Editing a nanobody against a DUF2383 domain-containing protein

The starting design is a nanobody modelled against a largely helical DUF2383 domain-containing protein from Alphaproteobacteria. All structures here are computed, so read every effect on binding as a prediction rather than a measurement.

Target sequence: MSNQSYTPDTAAADALETLHDRTVDVLAGFDTMVEKAEPEFLPLARRFQELHRRQSSEIAALLSVAGRSPGDDGTFMSTVNRAVVSLRAIFDKIDEDVIQQIESGEQNVIDAFDEAIAQPQPPEVATKLSELRQELVRLLEEARAATS

Starting nanobody: QVQLVESGGGSVQAGGSLRLSCAASGKTSDIYVMGWFRQAPGKEREGVAALIRINGSAYYADSVKGRFTVSLDNAKNTVYLQMNSLKPEDTALYYCAALRGGFGVGTRPGSYNYWGQGTQVTVSA

Predicted complex (target, then binder):
């Protein structure tokens, strides 16, 4: 294996960047949730945190092979702390609304997976993206089942 | 789904002020963040300001902090960008953006689900 040359399609690489951005965004949300020691959320938050921590790293590796620089925050980031938002700031209690918020945020990531998979990716990249997507979908299904 | 329409752009001399508006329509109940980005010719689109709808928290790029203010009129589903002390480097096409759901303020253009078509701001020396 190598991160050696292929000439990435521009749209395919852009889709990977979008996917990475959105994975990092949801990871920051779960980092905040875990850090604030919200007991009701903690088991669920840790599962999502660990998944997205690994997936963000794996997607960053795919970007590297595609010749892109992962993790670039841009100028806006110096004002916005990545650990800025807590679900507690939005909701007073653990219930259906919290699960809906998680699902809504994760749907943004799933949409980015779908867009990246729809682009002309190398076969091994497409396979990896599909595997990562499925892991996220399964975790969401488990989370929904646990609150129903 | 969600449509975003910017207005309020124009030409102004350095030191002047402009107020941009972005009206959101459609299925706006899911909108969690409304934000402003800008793109100058030959440059990448960059974040300017963002506002979390539910609690009104506002965030700004360092280059505009203290000069720009983002605010929201929930009744009209309209976010505003008040731009004071304008500089020639503020010249750009300004875009309204909206983020559906989630936990944070998106920091990059790719984080946002919906975009307006942009309104031009030109600041002359």
């Amino acid at each position: 294996m190598s991160n050696q040359s292929y000439t990435p399609d521009t749209a395919a690489a852009d889709a990977l960047e979008t996917l990475h951005d959105r994975t990092v965004d949801v990871l920051a949300g779960f980092d905040t949730m875990v850090e604030k020691a919200e007991p009701e959320f903690l088991p669920l938050a840790r599962r999502f945190q660990e998944l997205h921590r690994r997936q963000s790293s794996e997607i960053a590796a795919l970007l590297s092979v595609a010749g892109r620089s992962p993790g670039d925050d841009g100028t806006f980031m110096s004002t916005v702390n990545r650990a800025v938002v807590s679900l507690r700031a939005i909701f007073d209690k653990i219930d259906e609304d919290v699960i809906q918020q998680i699902e809504s945020g994760e749907q943004n990531v799933i949409d980015a997976f779908d867009e990246a998979i729809a682009q002309p990716q190398p076969p091994e990249v497409a396979t990896k993206l599909s595997e990562l997507r499925q892991e996220l979908v399964r975790l969401l299904e488990e989370a929904r089942a646990a609150t129903s | 789904q969600v449509q975003l329409v910017e207005s309020g752009g124009g030409s102004v001399q350095a030191g002047g002020s402009l107020r941009l508006s972005c009206a959101a329509s459609g299925k706006t109940s899911d909108i969690y963040v409304m934000g402003w980005f800008r793109q100058a010719p030959g440059k990448e689109r960059e974040g300017v300001a963002a506002l979390i709808r539910i609690n009104g928290s506002a965030y700004y790029a360092d280059s505009v902090k203290g000069r720009f203010t983002v605010s929201l009129d929930n009744a009209k589903n309209t976010v505003y960008l008040q731009m004071n002390s304008l500089k020639p480097e503020d010249t750009a096409l300004y875009y309204c953006a909206a983020l559906r759901g989630g936990f944070g303020v998106g920091t990059r253009p790719g984080s946002y689900n919906y975009w307006g078509q942009g309104t031009q701001v030109t600041v002359s020396a």

Numbering runs sequentially along each chain, without an antibody scheme. The binder's CDR3 loop makes most of the contacts. Its F103 lies against target G29, F30, L87, Q101 and I102, while its R100 and R108 form salt bridges with target D111 and D21. CDR2 and the adjoining framework reach target T79, V80 and I90. Each mutant is built on the current lead, the best design so far, and compared with it.

We begin with R108N/N113F in CDR3. Binder R108 pairs with target D21, and binder N113 hydrogen-bonds to target N108. The prediction for this mutant is a large loss in affinity. No reliable pose emerges. Removing a charge pair and a hydrogen bond together is a plausible cause, though their shares are unknown.

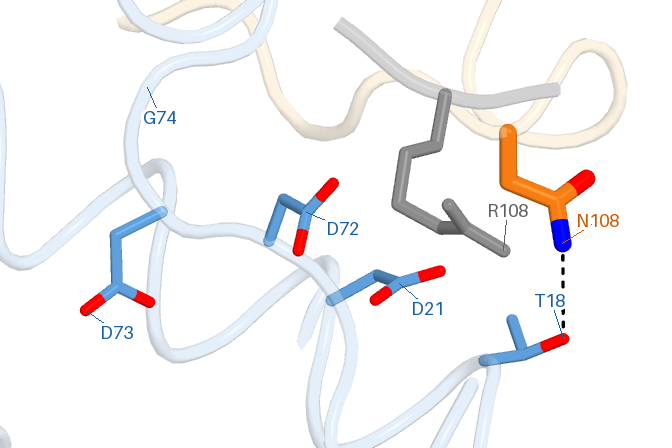
R108N near target T18, D21 and D73, with the old side chain gray, the new one orange and target residues blue. These views use one predicted model apiece and draw its polar contacts as dashes; some don't hold up in repeat predictions, and the text doesn't count them.

S111D changes a CDR3 serine that hydrogen-bonds to target D25. Introducing it sharply lowers predicted affinity, and the binder finds no convincing placement. Aspartate probably brings a negative charge too close to target D21 and D25, where a small neutral hydroxyl fits comfortably.

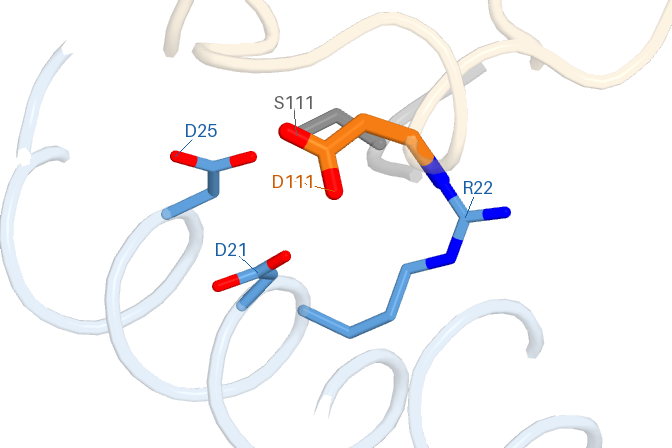
S111D beside target D21, R22 and D25.

R100T/G110V alters two CDR3 positions. Binder R100 bonds to target N108 and D111, and the backbone of binder G110 bonds to target R22. The mutant looks like a far worse binder in the model, with no dependable pose. Threonine lacks arginine's reach and charge, and valine may crowd a close backbone contact; either could be responsible.

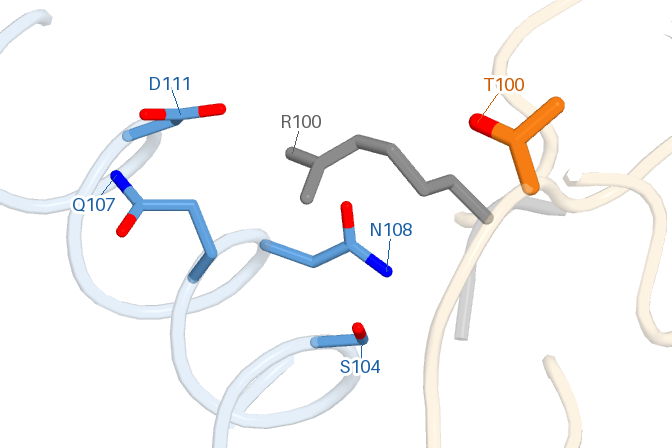
R100T with target S104, N108 and D111.

G102S adds a side chain where the CDR3 backbone hydrogen-bonds to target Q101. Owing to this edit, the complex is predicted to weaken. Serine rests against Q101 without that bond, and the pose shifts: binder I54 leaves target I90, while binder A50, I52 and N55 meet target V80, A83 and L87. The rearranged fit seems less favorable in this design.

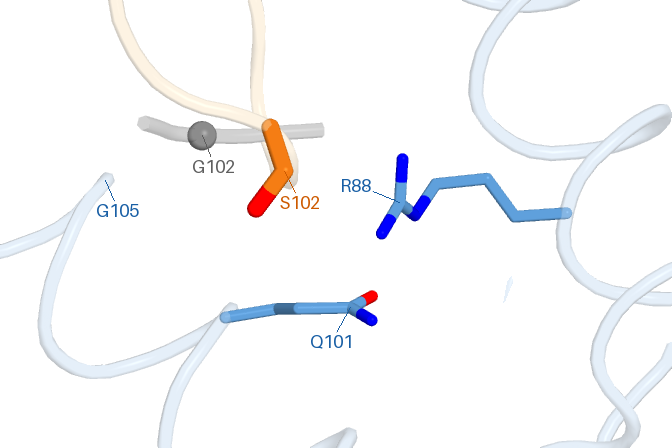
G102S near target R88, Q101 and G105.

Y32V/Y112L replaces two tyrosines. Binder Y32, in CDR1, grazes target V85, I90 and Q101, and binder Y112, in CDR3, grazes target R22. The pair is expected to leave the nanobody much less able to bind. Its placement becomes uncertain, which such faint contacts do not explain; perhaps one of the rings supports the binder's own loops.

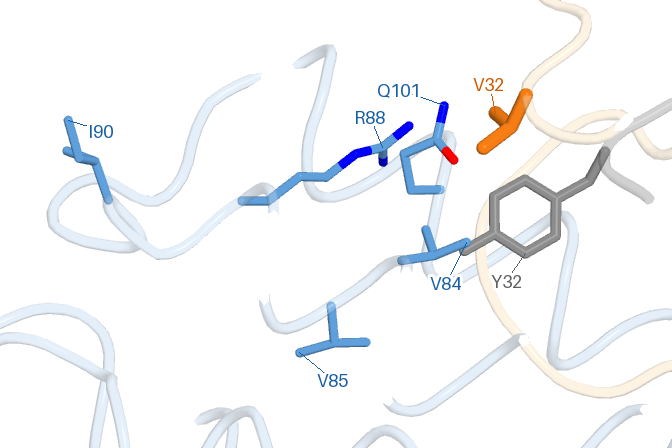
Y32V near target V85, I90 and Q101.

I54S changes the CDR2 residue that sits against target I90. With serine in place, predicted binding rises, and this mutant becomes the current lead. Serine has no lasting target contact, but binder G106 and T107 gain hydrogen bonds to target D25, while binder G102 and S111 lose theirs to target Q101 and D25. Releasing the CDR2 contact may let CDR3 settle more favorably.

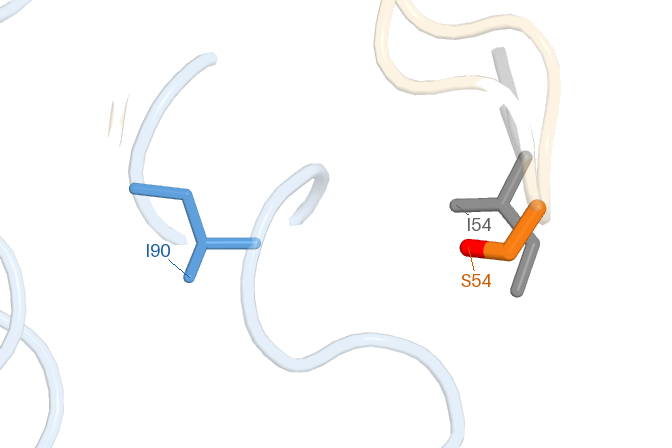
I54S and target I90.

T107I edits a CDR3 threonine that touches target M77 and bonds to target D25 through both backbone and side chain. The computed result is essentially no change in affinity, so the lead keeps threonine. Isoleucine retains the backbone bond and lies against target V24, D25 and M77, although binder R108 loses touch with V24. Nonpolar contact apparently makes up for the missing hydroxyl.

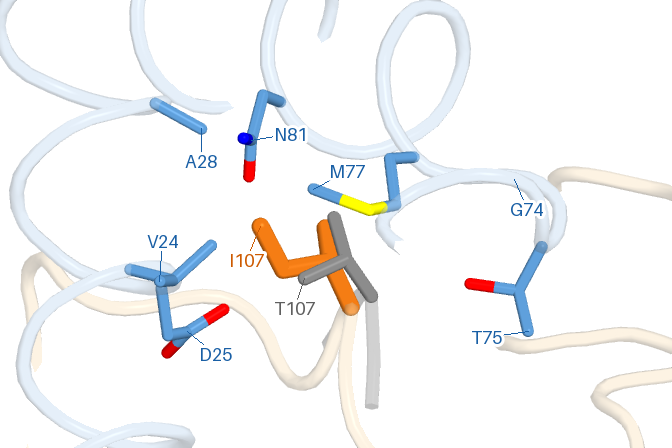
T107I among target V24, D25 and M77.

G104Y puts a ring on a CDR3 glycine that only brushes target D25. Introducing it keeps predicted affinity about the same, and it is not retained. The tyrosine contacts target D25, V26 and G105, and hydrogen-bonds to target N108 and the G105 backbone. Around D25, binder S111 regains a bond but binder G106 loses one, so gains and losses may cancel.

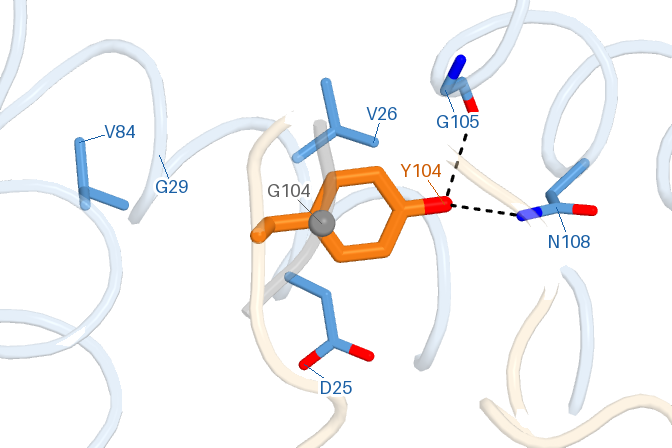
G104Y with target D25, V26, G105 and N108.

S57F/F103I spans two loops. Binder S57, in CDR2, has no persistent target contact, while binder F103, in CDR3, now nestles among target G29, F30, M33, F91 and I102. The mutant looks like a better binder in the model and becomes the current lead. Binder F57 lies on target R82 and A83, I103 occupies much the same hydrophobic pocket, and binder Y59 reaches target F76, although binder R100 loses its salt bridge. Added nonpolar contact probably helps, but this comparison cannot divide the credit.

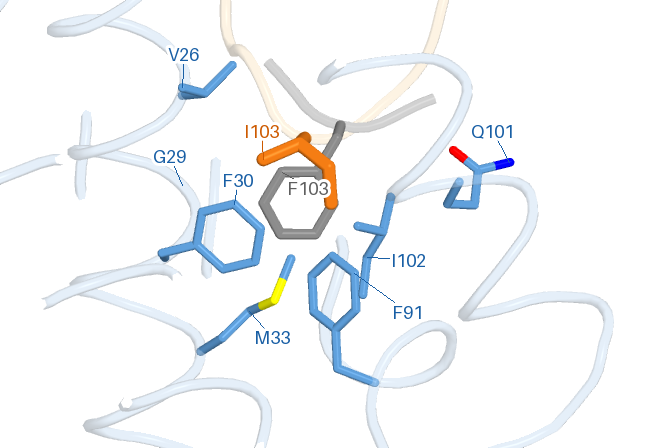
F103I among target V26, F30, M33, F91 and I102.

I103F/G104Y comes next. Binder I103 touches target V26, F30, M33, F91, Q101, I102 and G105, while binder G104 skims target D25 and V26. Owing to these edits, the modelled complex strengthens, and both enter the current lead. Binder F103 refills the pocket, and Y104 covers target D25, V26 and G105 while bonding to target N108. Binder R100 recovers its salt bridge, though two backbone bonds to target D25 disappear. This design differs from the neutral G104Y mutant only by S57F, so F57 appears to help in this setting.

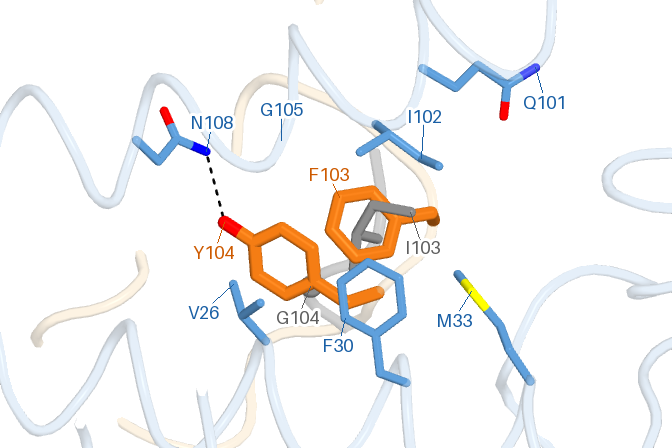
I103F/G104Y with target V26, F30, M33 and N108.

In G102R/R108E, binder G102 lightly touches target Q101, S104 and G105. Binder R108 by now forms salt bridges with target D21 and D73, and hydrogen bonds with target D25 and the G71 and D72 backbone. The edits are expected to leave the nanobody far less able to bind. No trustworthy pose remains. Glutamate would likely be repelled by this acidic patch, and the bulky arginine at 102 may also interfere.

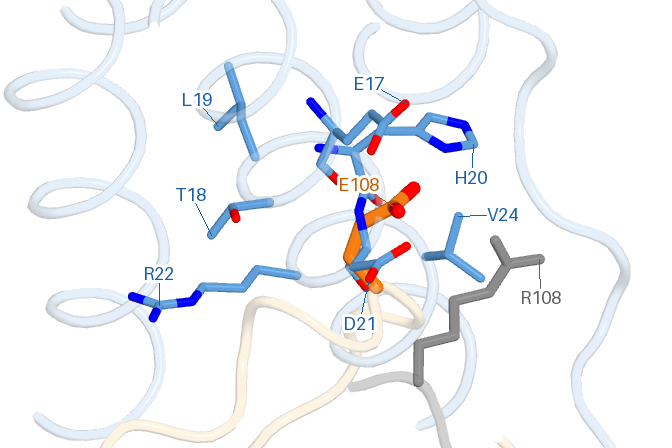
R108E, laid onto the earlier design's pose, near target H20, D21 and R22.

Y112F/N113S makes two conservative CDR3 changes. Binder Y112 brushes target R22, and binder N113 bonds to target N108. With both in place, predicted binding falls steeply. Yet serine keeps the N108 bond, and the phenylalanine's backbone bonds to R22. Binder R108 loses contacts with target V24 and D25, and binder Y59 leaves target A83, but these changes hardly explain so large a drop.

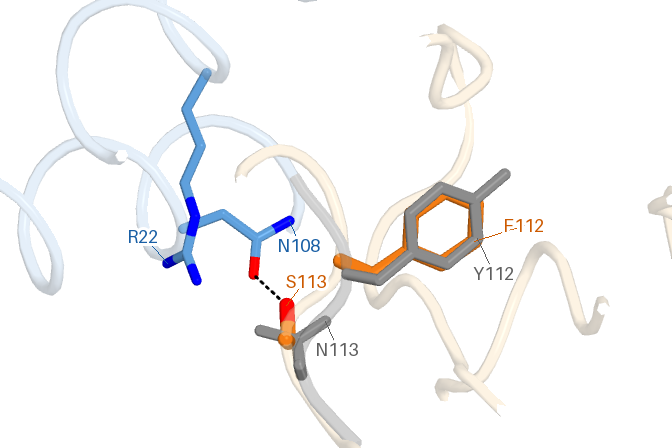
Y112F/N113S with target R22 and N108.

G101Y/Y104R enlarges a CDR3 glycine that grazes target S104 and G105, and replaces the tyrosine lying over target D25, V26 and G105. The prediction is a large loss in affinity, with no settled pose. A ring at 101 may crowd the loop, or arginine may fit the tyrosine's partly nonpolar site poorly.

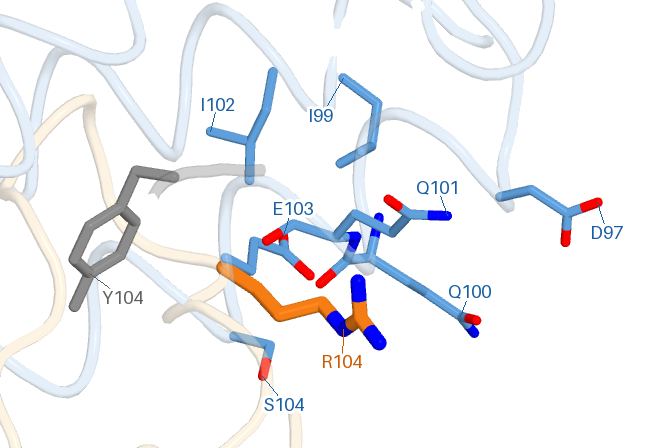
Y104R, laid onto the earlier design's pose, near target Q101, I102 and S104.

Y32N/G102N changes a CDR1 tyrosine now without lasting target contact and the CDR3 glycine skimming target Q101. Introducing the pair leaves predicted affinity roughly unchanged, and the lead stands. Binder N32 brushes target L87, N102 rests on Q101, and binder V105 also reaches L87. Neither original residue seems indispensable here, despite the earlier results at these positions.

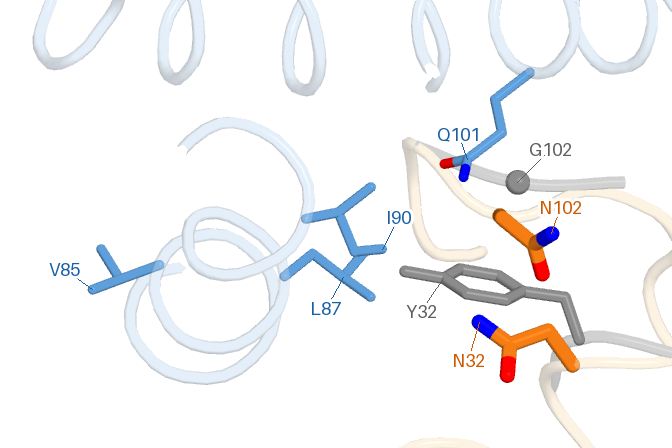
Y32N/G102N near target L87 and Q101.

T107S/S111R alters two CDR3 residues that hydrogen-bond to target D25. Binder T107 also touches target F76, M77 and V80, and binder S111 bonds to the target D21 backbone. In the model this looks like a much worse binder, lacking a credible pose. Arginine may be too large for position 111 despite its complementary charge, and serine at 107 gives up a methyl group available for packing.

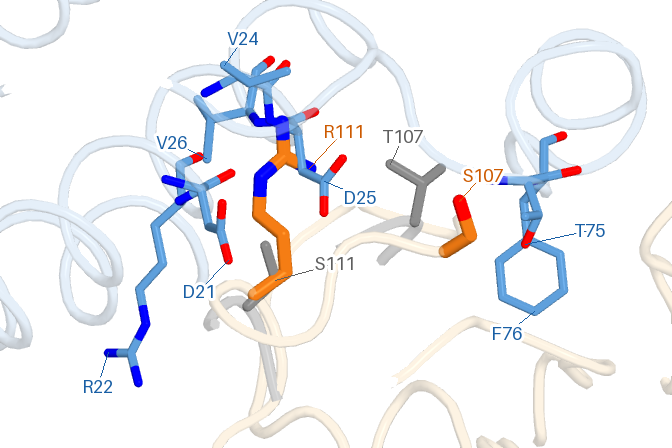
T107S/S111R, laid onto the earlier design's pose, with target D21, D25 and F76.

Y104F/R108G removes the hydroxyl by which binder Y104 bonds to target N108, along with the arginine that pairs with target D21 and D73. Owing to these edits, the complex is predicted to weaken greatly, and its arrangement becomes uncertain. Since even glycine serves at 104 in earlier leads, losing the arginine is the likelier cause, though it is not isolated.

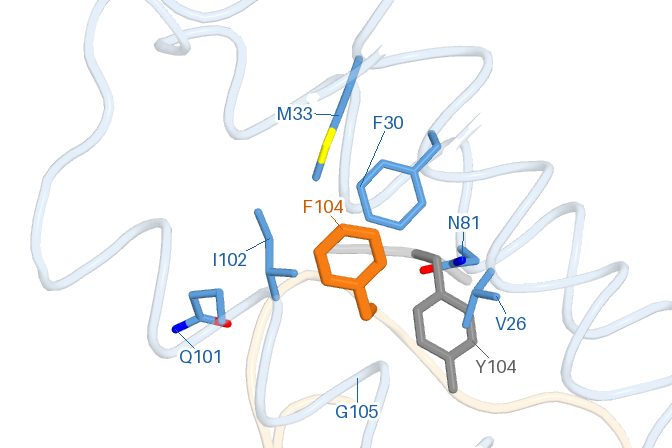
Y104F near target V26, F30 and G105.

Y104L/G110L replaces the same tyrosine and the glycine whose backbone bonds to target D21 and R22. The mutant is expected to be far less able to bind and has no reliable pose. Leucine at 104 cannot bond to target N108 through its side chain, and at 110 it may obstruct the backbone's approach, as valine may have done.

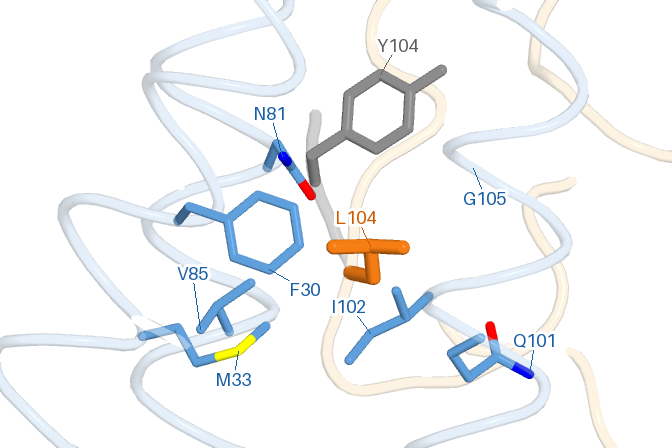
Y104L near target F30, M33 and I102.

F57L shrinks the CDR2 side chain lying on target R82 and A83. With leucine in place, predicted binding falls, so phenylalanine stays. Leucine makes no lasting contact, and binder I52, Y59 and D62 lose contacts with target A83, F76 and S78, respectively. The broad ring probably reaches a surface that leucine and serine cannot, steadying its neighbors.

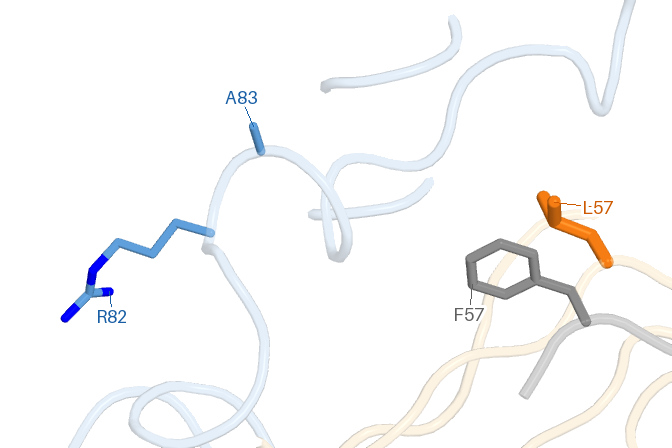
F57L beside target R82 and A83.

The best design overall carries I54S/S57F/G104Y, with F103 restored. It has a confidently modelled interface and is predicted to bind far better than the start.

Final nanobody: QVQLVESGGGSVQAGGSLRLSCAASGKTSDIYVMGWFRQAPGKEREGVAALIRSNGFAYYADSVKGRFTVSLDNAKNTVYLQMNSLKPEDTALYYCAALRGGFYVGTRPGSYNYWGQGTQVTVSA

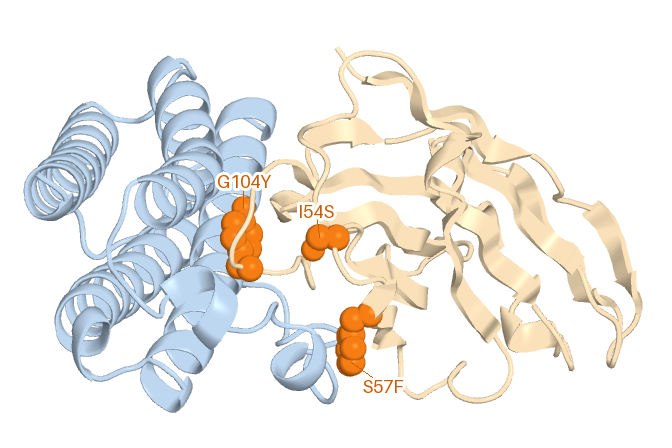
The whole final complex, with the target pale blue, the binder pale orange and side chains that differ from the start as orange spheres.

The predictions favor a binder whose CDR3 places a large hydrophobe at 103, among target V26, F30, M33, F91 and I102. Phenylalanine and isoleucine both fit, and the best design pairs phenylalanine with tyrosine at 104. The acidic patch of target D21, D25 and D73 suits arginine at binder 108, glycine at 110 and a small neutral hydrogen-bond donor at 111, with threonine or isoleucine at 107. Binder R100 and N113 supply polar partners for target N108, and R100 also pairs with target D111. In CDR2, the predictions favor an aromatic ring at 57, against target R82 and A83, and serine over isoleucine at 54.

They argue against negative charge facing the acidic patch, bulk at binder 110 or 111, loss of the arginine at 108 and changes to the Y112 and N113 pair. Most of these cautions come from paired edits, so they are less certain for any single position.